# Editing an antibody Fv against a Pseudomonas DUF7683 protein

A lysine on a loop of the target sits between oppositely charged aspartates of an antibody Fv. The target is a DUF7683 domain-containing protein from Pseudomonas, and the site extends from this lysine across neighbouring loops, helices and strands.

Target sequence: MSFLIMGFEKGKDELVYEHEINLSVQDLMPVMKWSEITDCIGADFPISSAQAEEISDLALVSFPAGLNLYLSSCE

Starting Fv: VH: EVQLVESGAEVKKPGSSVKVSCKASGYTFTSSDIHWVRQAPGQGLEWMGGIDPYYDETYYAQKFQGRVTITADESTSTAYMELSSLRSEDTAVYYCARLDQLNGGYLDVWGQGTTVTVSS VL: QSALTQPASVSGSLGQSVTISCTGTNSDIRAGNYGSWYQQHPGKAPNLMIYETNRASGVSNRFSGSKSGNTASLTISGLQAEDEADYYCSSYVYDMRVVFGGGTKLTVL

The two are predicted to dock like this:
């Protein structure tokens, strides 16, 4: 299972950023408040400024400013 | 059992403020966001804002920015919504609801609603 | 305002099926998301019925959710009198916003 950060341009409904992050479900569970491993499957999650900052720190990846960010899973 | 219990109905004059409480029980308070949704008589559901008590972050609908303040008290497992500069069009039922972030996010538990009436 | 679009009303006869549509932008109804559906009887709080394609606990299997493109759908089969209510679609989107449709009044004939 891998995870993506998707960034949509504000004011448009256009995906302009997509980056795979090297984090496990266990790394993301406290940030996303998931209680079970299967809860992340099949959905896109909007992420807050605090969640994005924590994910950025854990993954050692800087995300572009000014985008609407989502966390997505893929198998 | 997860429950959200809201404070009682309020009658307010224009220009005043109202503060509605939402006491959570049956789960770890910081594990879920609390959101506020109002419904004017005969109208649809209108999102006002929410709070993440874990990160202590608040979110506000643009329409209410500057008039609404959402807070949480972890020690009492209670969220609050305060709406200031009340007008007659603020007459509505005010709901709190728990956001379950699992499977993309949805409001799984709702308070019973607090009726706020704004009249002269 | 960026609201999900629902028909104002739908109707169906007892025992029939009805489908309520909910159309949004790509960011409202994304490829990985179906949104959620709430039922509200008069004088009561809304009640979660469907999240993504899952039924909430205790919800009859007569209720199902689906999606095609930017349109989510709630289908109610075997209509019963108690299904007469208002139905709202919703999506959880960027800036941690909860977006609602305008609501659909279901009348059971």
């Amino acid at each position: 299972m891998s995870f993506l950060i998707m960034g949509f341009e504000k004011g448009k409904d256009e995906l302009v950023y997509e980056h795979e992050i090297n984090l496990s479900v266990q790394d993301l569970m406290p940030v996303m408040k998931w209680s079970e491993i299967t809860d992340c499957i099949g959905a896109d999650f909007p992420i807050s400024s605090a969640q994005a900052e924590e994910i950025s720190d854990l993954a050692l990846v800087s995300f572009p400013a000014g985008l609407n960010l989502y966390l997505s899973s893929c198998e | 059992e997860v429950q959200l219990v809201e404070s009682g109905a309020e009658v307010k004059k224009p220009g005043s403020s109202v503060k509605v409480s939402c006491k959570a029980s049956g789960y770890t308070f910081t594990s879920s966001d609390i959101h506020w949704v109002r419904q004017a008589p005969g109208q649809g559901l209108e999102w006002m804002g929410g709070i993440d008590p874990y990160y202590d972050e608040t979110y506000y609908a643009q329409k209410f920015q500057g008039r609404v303040t959402i807070t949480a008290d972890e020690s009492t497992s209670t969220a609050y919504m305060e709406l200031s500069s009340l007008r007659s069009e603020d007459t509505a039922v005010y709901y709190c609801a728990r956001l379950d972030q699992l499977n993309g996010g949805y409001l799984d538990v709702w308070g019973q609603g607090t009726t706020v009436t704004v009249s002269s | 305002q960026s609201a999900l679009t629902q028909p104002a009303s739908v109707s169906g006869s007892l025992g029939q099926s009805v489908t309520i549509s909910c159309t949004g932008t790509n960011s409202d109804i994304r490829a990985g998301n179906y949104g959620s559906w709430y039922q509200q009887h008069p004088g009561k709080a809304p009640n979660l019925m469907i999240y993504e394609t899952n039924r909430a606990s205790g919800v009859s299997n007569r209720f199902s959710g689906s999606k095609s493109g930017n349109t989510a759908s709630l289908t109610i089969s075997g209509l019963q009198a108690e299904d007469e209510a208002d139905y709202y679609c919703s999506s959880y989107v960027y800036d941690m916003r909860v977006v609602f449709g305008g609501g659909t009044k279901l009348t059971v004939l």

VH and VL mark the binder's heavy and light chains, each numbered sequentially. All structures and outcomes here are computed predictions, with nothing measured in a laboratory. Each variant is made from and compared with the baseline, the best design so far.

## Aspartate in place of VH Glu57

In CDR-H2, VH Glu57 hydrogen-bonds to target Ser48 and to the backbone of target Ala50, against which it also rests. Aspartate is predicted to weaken binding, and the baseline stands.

Asp57 only grazes those residues, and VH Leu102 loses its packing against target Trp34. The charge is unchanged, so the likely problem is reach: aspartate is one methylene shorter.

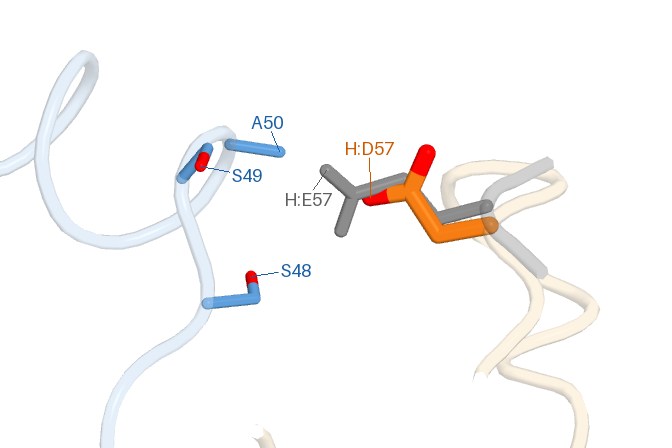
Aspartate in place of VH Glu57, with the old side chain gray, the new one orange and target Ser48, Ser49 and Ala50 blue. Here and below, any dashes link polar atoms that lie close in one sampled model; only those that persist from model to model count as bonds in the text.

## Alanine in place of VL Gly32

VL Gly32, in CDR-L1, brushes target Gly42, Ala43 and Asp44. Alanine leaves predicted binding about the same and is not kept.

Ala32 makes no consistent contact. VH Leu102 leaves target Trp34, and VL Ser27 loses its side-chain hydrogen bond to target Asp13, suggesting that neither interaction is essential.

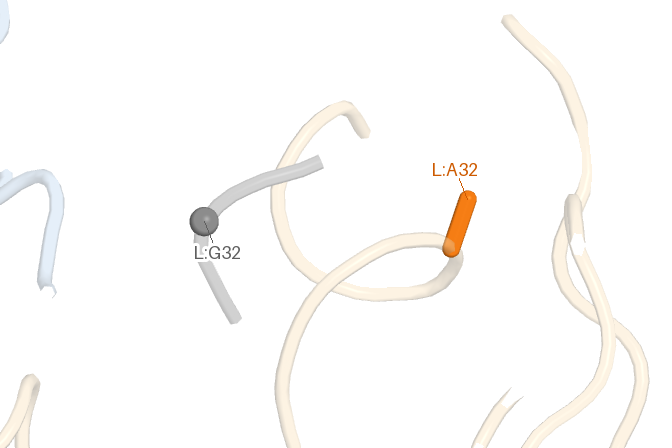
Alanine in place of VL Gly32, with the old binder overlaid on the new pose and no target residue near enough to draw.

## Tyrosine in place of VL Val93

VL Val93, in CDR-L3, lightly touches target Pro46 and Tyr70. With tyrosine here, predicted binding weakens greatly, so valine stays.

The larger side chain merely skims target Pro46, and VH Leu102 again leaves target Trp34. These changes hardly explain so large a loss; the ring may fit poorly within the loop.

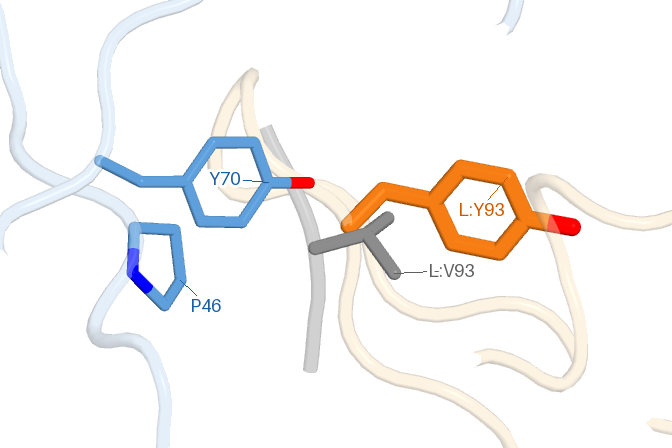
Tyrosine in place of VL Val93, near target Pro46 and Tyr70.

## Glutamine in place of VL Tyr94

VL Tyr94 lies against target Asn68 and Tyr70, both strand residues, and its backbone hydrogen-bonds to Tyr70. Glutamine is predicted to weaken binding sharply and is set aside.

Gln94 keeps these contacts and even adds a hydrogen bond to target Tyr70, so the contacts alone give no explanation. A broad, rigid ring probably covers this surface better than a flexible amide.

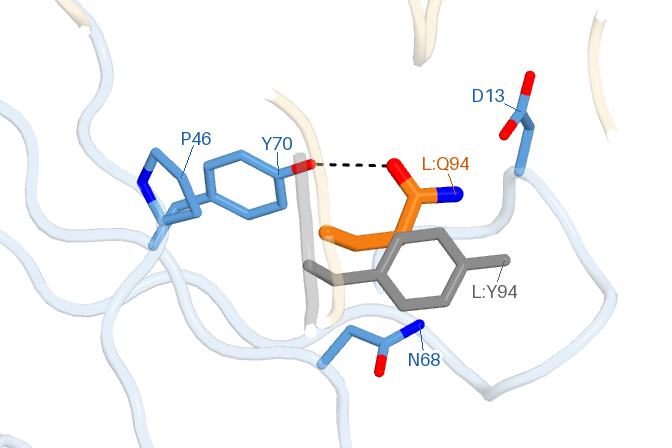
Glutamine in place of VL Tyr94, with target Asp13, Pro46, Asn68 and Tyr70.

## Asparagine in place of VL Met96

VL Met96 stretches along target Pro46, Ile47 and Ser48. The edit to asparagine is predicted to weaken binding greatly, and methionine remains.

Asn96 retains packing only against target Ser48, while VH Leu102 loses target Trp34. A short polar group seems unable to replace methionine's long nonpolar surface on this loop.

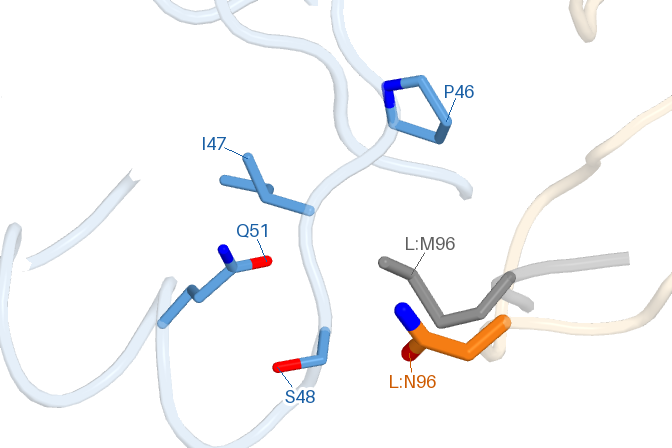
Asparagine in place of VL Met96, with target Pro46, Ile47, Ser48 and Gln51.

## Alanine in place of VH Glu57 and aspartate in place of VH Asn103

VH Glu57 engages target Ser48 and Ala50, while VH Asn103, in CDR-H3, bonds backbone to backbone with target Asp39. Together, alanine and aspartate are predicted to weaken binding, and neither is kept.

Ala57 only brushes target Ala50, and Asp103 grazes target Ala43 and Phe45. VL Asp95 gains hydrogen bonds to target Ser49, but VL Tyr94 loses target Tyr70 and VH Leu102 loses target Trp34. Removing the glutamate or bringing an acid near target Asp39 could each be costly; this variant cannot separate them.

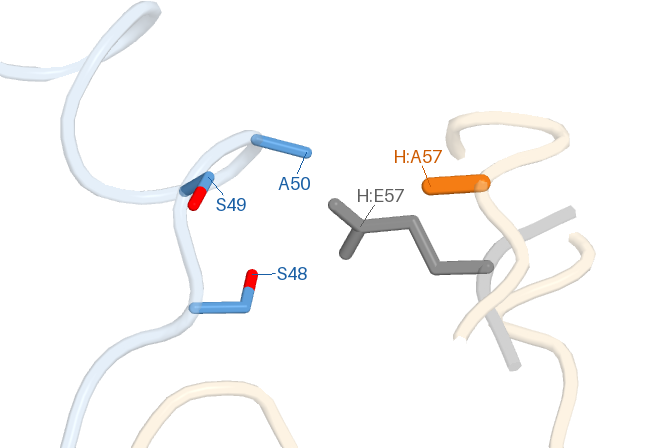
Alanine in place of VH Glu57, beside target Ser48, Ser49 and Ala50.

## Glutamate in place of VL Asp95

VL Asp95, in CDR-L3, forms a salt bridge with target Lys10. Glutamate is predicted to strengthen binding, and this variant becomes the baseline.

Glu95 keeps the bridge, and VH Asn103 gains a hydrogen bond to the backbone of target Ile41. The longer acid may meet the lysine with less strain.

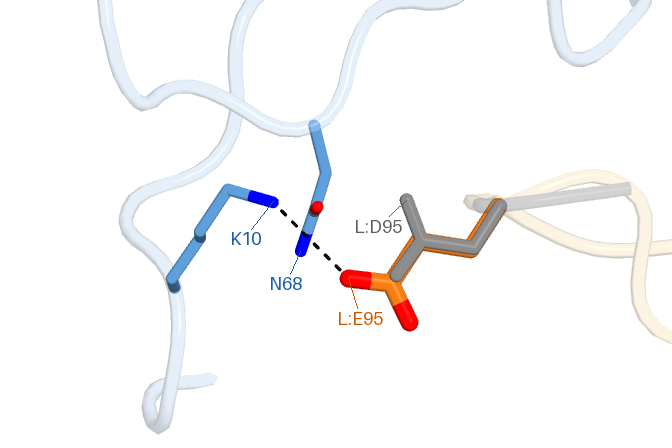
Glutamate in place of VL Asp95, with target Lys10 and Asn68.

## Glutamate in place of VH Asp33

VH Asp33, in CDR-H1, forms a salt bridge with target Lys33, the lysine it shares with VH Asp52. Lengthening it to glutamate has little predicted effect on binding, so the baseline holds.

Glu33 scarcely meets the lysine. VH Tyr59 loses target Ser48 and VH Asn103 loses target Ile41, while VH Tyr55 bonds to the backbone of target Val31 and VL Arg30 gains packing against target Asp44. The gains may offset the losses.

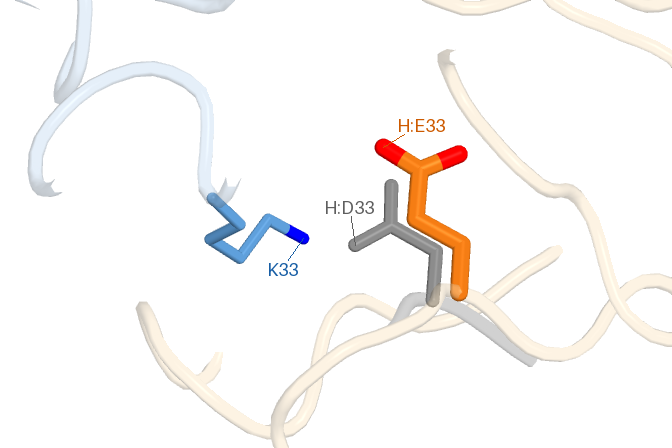
Glutamate in place of VH Asp33, beside target Lys33.

## Methionine in place of VL Asn26

The backbone of VL Asn26, in CDR-L1, hydrogen-bonds to target Asp13. Predicted binding is essentially unchanged with methionine, which is not carried forward.

Met26 makes only glancing contact with target Asp13, and VH Asn103 loses its bond to target Ile41. Both lost bonds appear to contribute little.

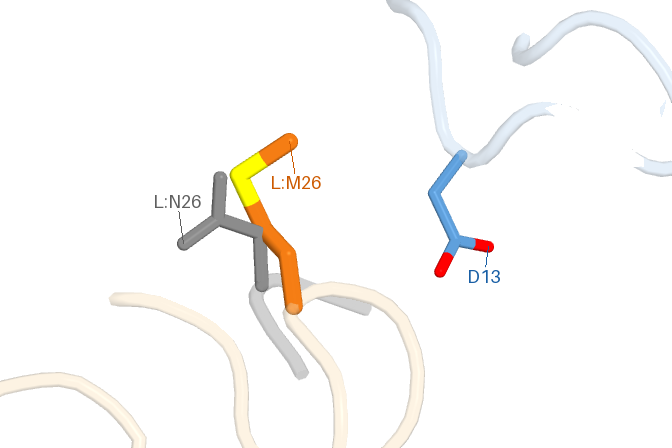
Methionine in place of VL Asn26, near target Asp13.

## Proline in place of VH Leu102

In the current baseline, VH Leu102 of CDR-H3 rests against target Asp39. Proline is predicted to strengthen binding and joins the baseline.

Pro102 rests on the same residue, so no new contact accounts for the gain. Its ring restricts the backbone and may hold the loop in a shape suited to the target.

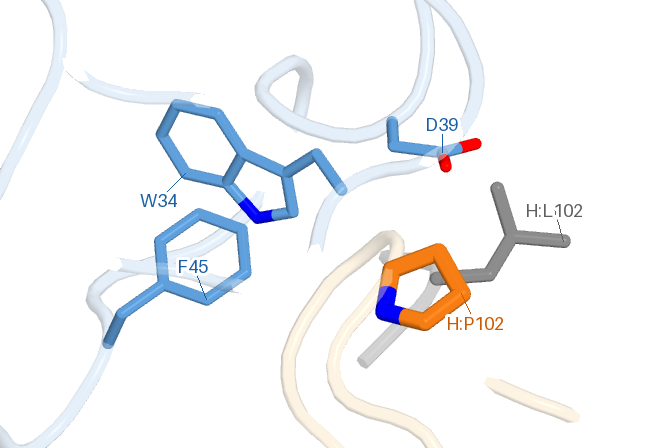
Proline in place of VH Leu102, with target Trp34, Asp39 and Phe45.

## Leucine in place of VH Tyr55

VH Tyr55, in CDR-H2, lies on a target helix, covering Ala50 and Gln51 and hydrogen-bonding to Glu54. Leucine is predicted to weaken binding severely and is dropped.

The variant cannot be placed reliably on the target, so its contacts are unknown. Leucine lacks both the flat ring and the hydroxyl, either of which could matter.

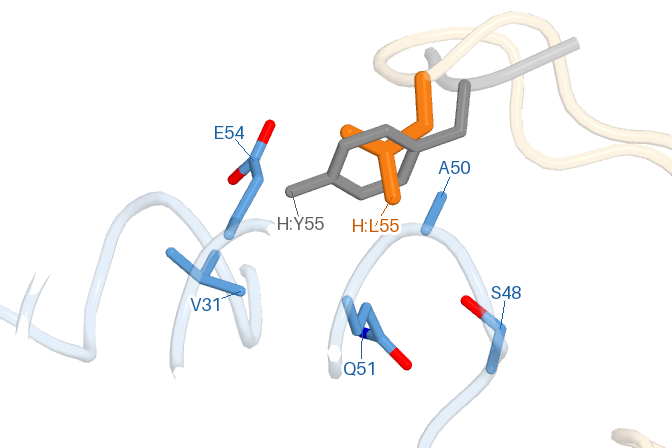
Leucine in place of VH Tyr55, with target Val31, Ser48, Ala50, Gln51 and Glu54.

## Proline in place of VL Val93

VL Val93 still makes only light contact with target Pro46 and Tyr70. Modelled binding is far weaker with proline, and the baseline is retained.

The Pro93 backbone hydrogen-bonds to target Tyr70, but neighbouring VL Tyr94 loses its own bond and packing there. VH Tyr55 gains packing against target Glu54. Proline plausibly distorts CDR-L3.

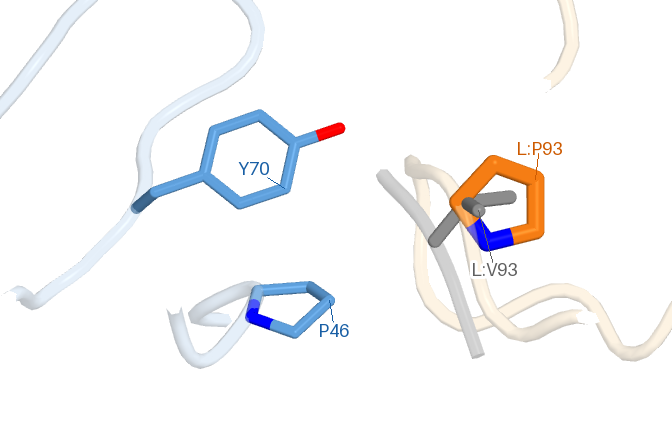
Proline in place of VL Val93, near target Pro46 and Tyr70.

## Isoleucine in place of VH Asp100 and serine in place of VH Gln101

In CDR-H3, VH Asp100 has no persistent target contact, and VH Gln101 skims target Met32, Trp34, Phe45, Pro46 and Gln51. Isoleucine and serine together are predicted to strengthen binding, and both enter the baseline.

Ile100 likewise has no lasting contact, Ser101 brushes target Met32, Trp34, Asp39 and Phe45, and VH Asn103 gains a hydrogen bond to the backbone of target Thr38. The loop may settle better, or benefit from shedding a negative charge near an acidic surface. Neither edit can be credited alone.

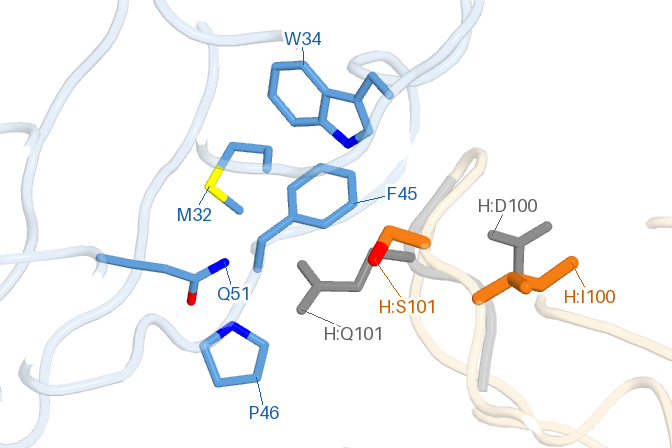
Isoleucine in place of VH Asp100 and serine in place of VH Gln101, with target Met32, Trp34, Phe45, Pro46 and Gln51.

## Glutamine in place of VL Asn33

VL Asn33, in CDR-L1, hydrogen-bonds to the backbone of target Asp44. Glutamine makes no clear difference to predicted binding, so asparagine stays.

Gln33 just grazes target Gly42 and Asp44, and VL Arg30 loses its packing against target Phe8. The lost interactions seem dispensable.

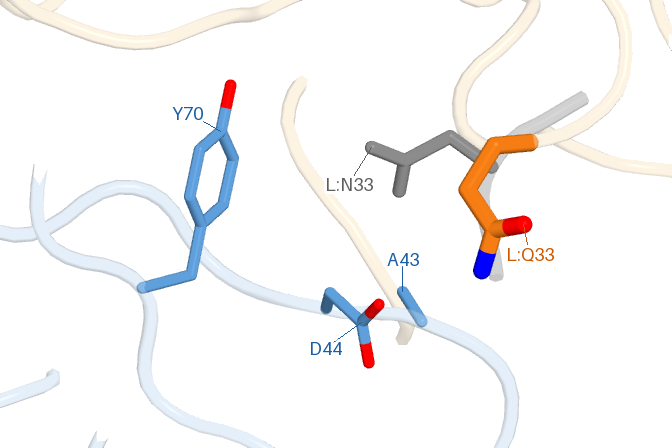
Glutamine in place of VL Asn33, with target Ala43, Asp44 and Tyr70.

## Proline in place of VL Val93, on the updated baseline

With VH Ile100 and Ser101 now present, VL Val93 continues to brush target Pro46 and Tyr70. Proline is again predicted to weaken binding greatly and is not kept.

Its backbone bonds to target Tyr70 as before, but this time VH Asn103 loses its hold on target Thr38 and Asp39. Taken with the tyrosine variant, this suggests that valine supports the shape of the binding loops.

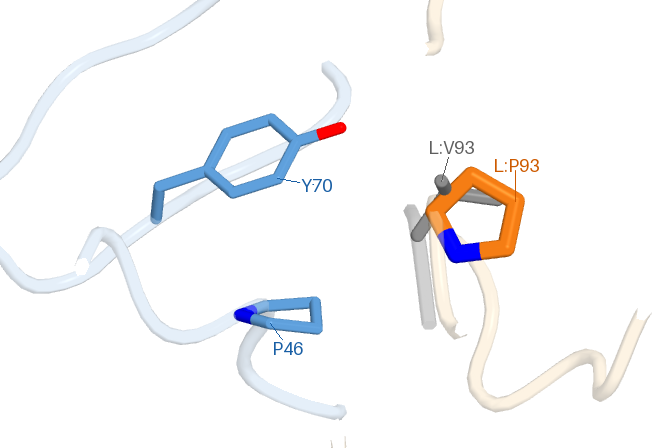
Proline in place of VL Val93, beside target Pro46 and Tyr70.

## Arginine in place of VH Gly104

VH Gly104, in CDR-H3, sits lightly against target Ala43 and Phe45. A large weakening of binding is predicted for arginine, and glycine remains.

Arg104 hydrogen-bonds to the backbone of target Asp39 and Ile41 and lies against Phe45, while VH Ser101 gains packing against target Lys33. However, VH Asn103 loses its contacts with target Thr38 and Asp39. The bulky side chain apparently makes its contacts at its neighbour's expense.

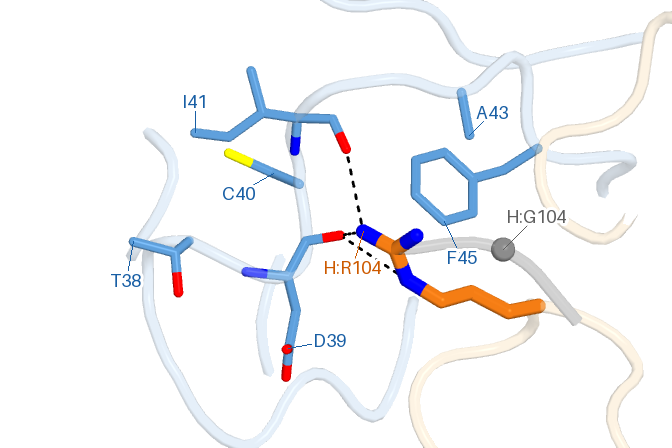
Arginine in place of VH Gly104, with target Thr38, Asp39, Cys40, Ile41, Ala43 and Phe45.

## Alanine in place of VH Tyr55

VH Tyr55 now covers target Ala50, Gln51 and Glu54, still hydrogen-bonding to the last. Cutting it back to alanine is predicted to weaken binding sharply, so the baseline stands.

Ala55 hardly reaches target Ala50. VH Glu57 also loses its packing there and its bonds to the backbone of target Ser49 and Ala50. Since leucine is no substitute either, tyrosine's particular shape and hydroxyl probably help seat CDR-H2 on the helix.

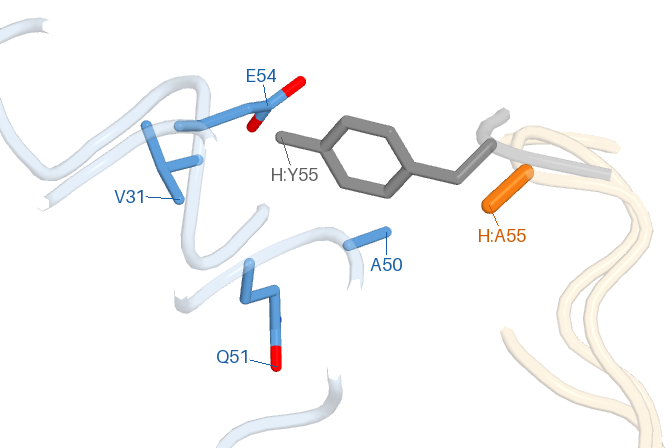
Alanine in place of VH Tyr55, with target Val31, Ala50, Gln51 and Glu54.

## Arginine in place of VH Glu57

VH Glu57 hydrogen-bonds to target Ser48 and the backbone of target Ser49 and Ala50, and rests against Ala50. Arginine is predicted to weaken binding greatly and is set aside.

Arg57 only skims target Ser49 and Ala50, and VH Asn103 loses its bond to target Thr38 and its packing against target Asp39. A helix begins at target Ser49, and exposed backbone NH groups at a helix start favor a negative partner. That would explain why a shorter acid, alanine and a positive side chain all lose these bonds.

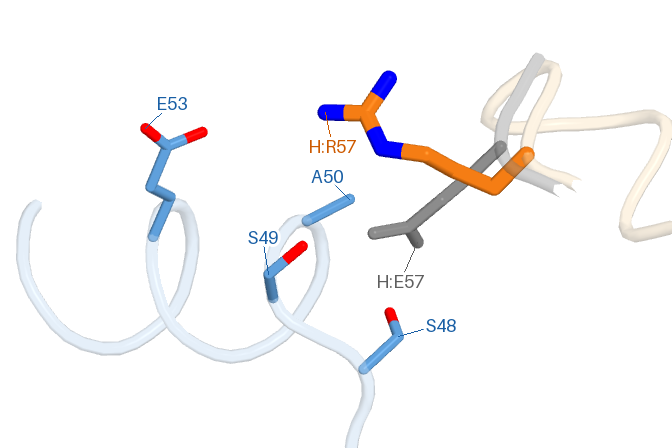
Arginine in place of VH Glu57, with target Ser48, Ser49, Ala50 and Glu53.

## The edits carried forward

The best design has glutamate in place of VL Asp95, isoleucine in place of VH Asp100, serine in place of VH Gln101 and proline in place of VH Leu102. It is predicted to bind far more strongly than the starting Fv, and its interface is modelled with confidence.

Final Fv: VH: EVQLVESGAEVKKPGSSVKVSCKASGYTFTSSDIHWVRQAPGQGLEWMGGIDPYYDETYYAQKFQGRVTITADESTSTAYMELSSLRSEDTAVYYCARLISPNGGYLDVWGQGTTVTVSS VL: QSALTQPASVSGSLGQSVTISCTGTNSDIRAGNYGSWYQQHPGKAPNLMIYETNRASGVSNRFSGSKSGNTASLTISGLQAEDEADYYCSSYVYEMRVVFGGGTKLTVL

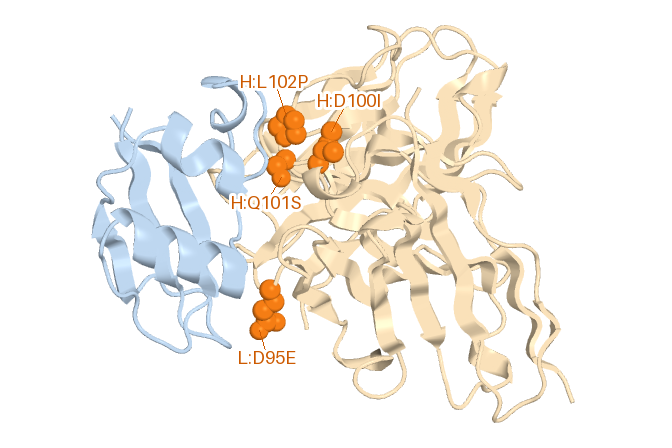
The whole final complex, with the target pale blue, the binder pale orange and side chains that differ from the start as orange spheres.

## What this target wants from a binder

At the target helix, the predictions favor tyrosine at VH 55, lying across Ala50, Gln51 and Glu54, and glutamate at VH 57, reaching the helix start. In CDR-L3 they favor an aromatic ring at VL 94 against target Asn68 and Tyr70, the longer acid at VL 95 for target Lys10, and a long nonpolar side chain at VL 96 along target Pro46 to Ser48.

In CDR-H3 they favor proline at VH 102 and the pairing of VH Ile100 with Ser101, with VH Asn103 bonding to the target backbone around Asp39. The edits tried at VH 33 and at VL 26, 32 and 33 make little predicted difference.

The predictions argue against shortening VH Glu57 or reversing its charge, removing the ring of VH Tyr55 or VL Tyr94, and making VL 96 short and polar. They also disfavor tyrosine or proline in place of VL Val93 and arginine in place of VH Gly104, positions where the original residue scarcely meets the target yet an edit can be very costly.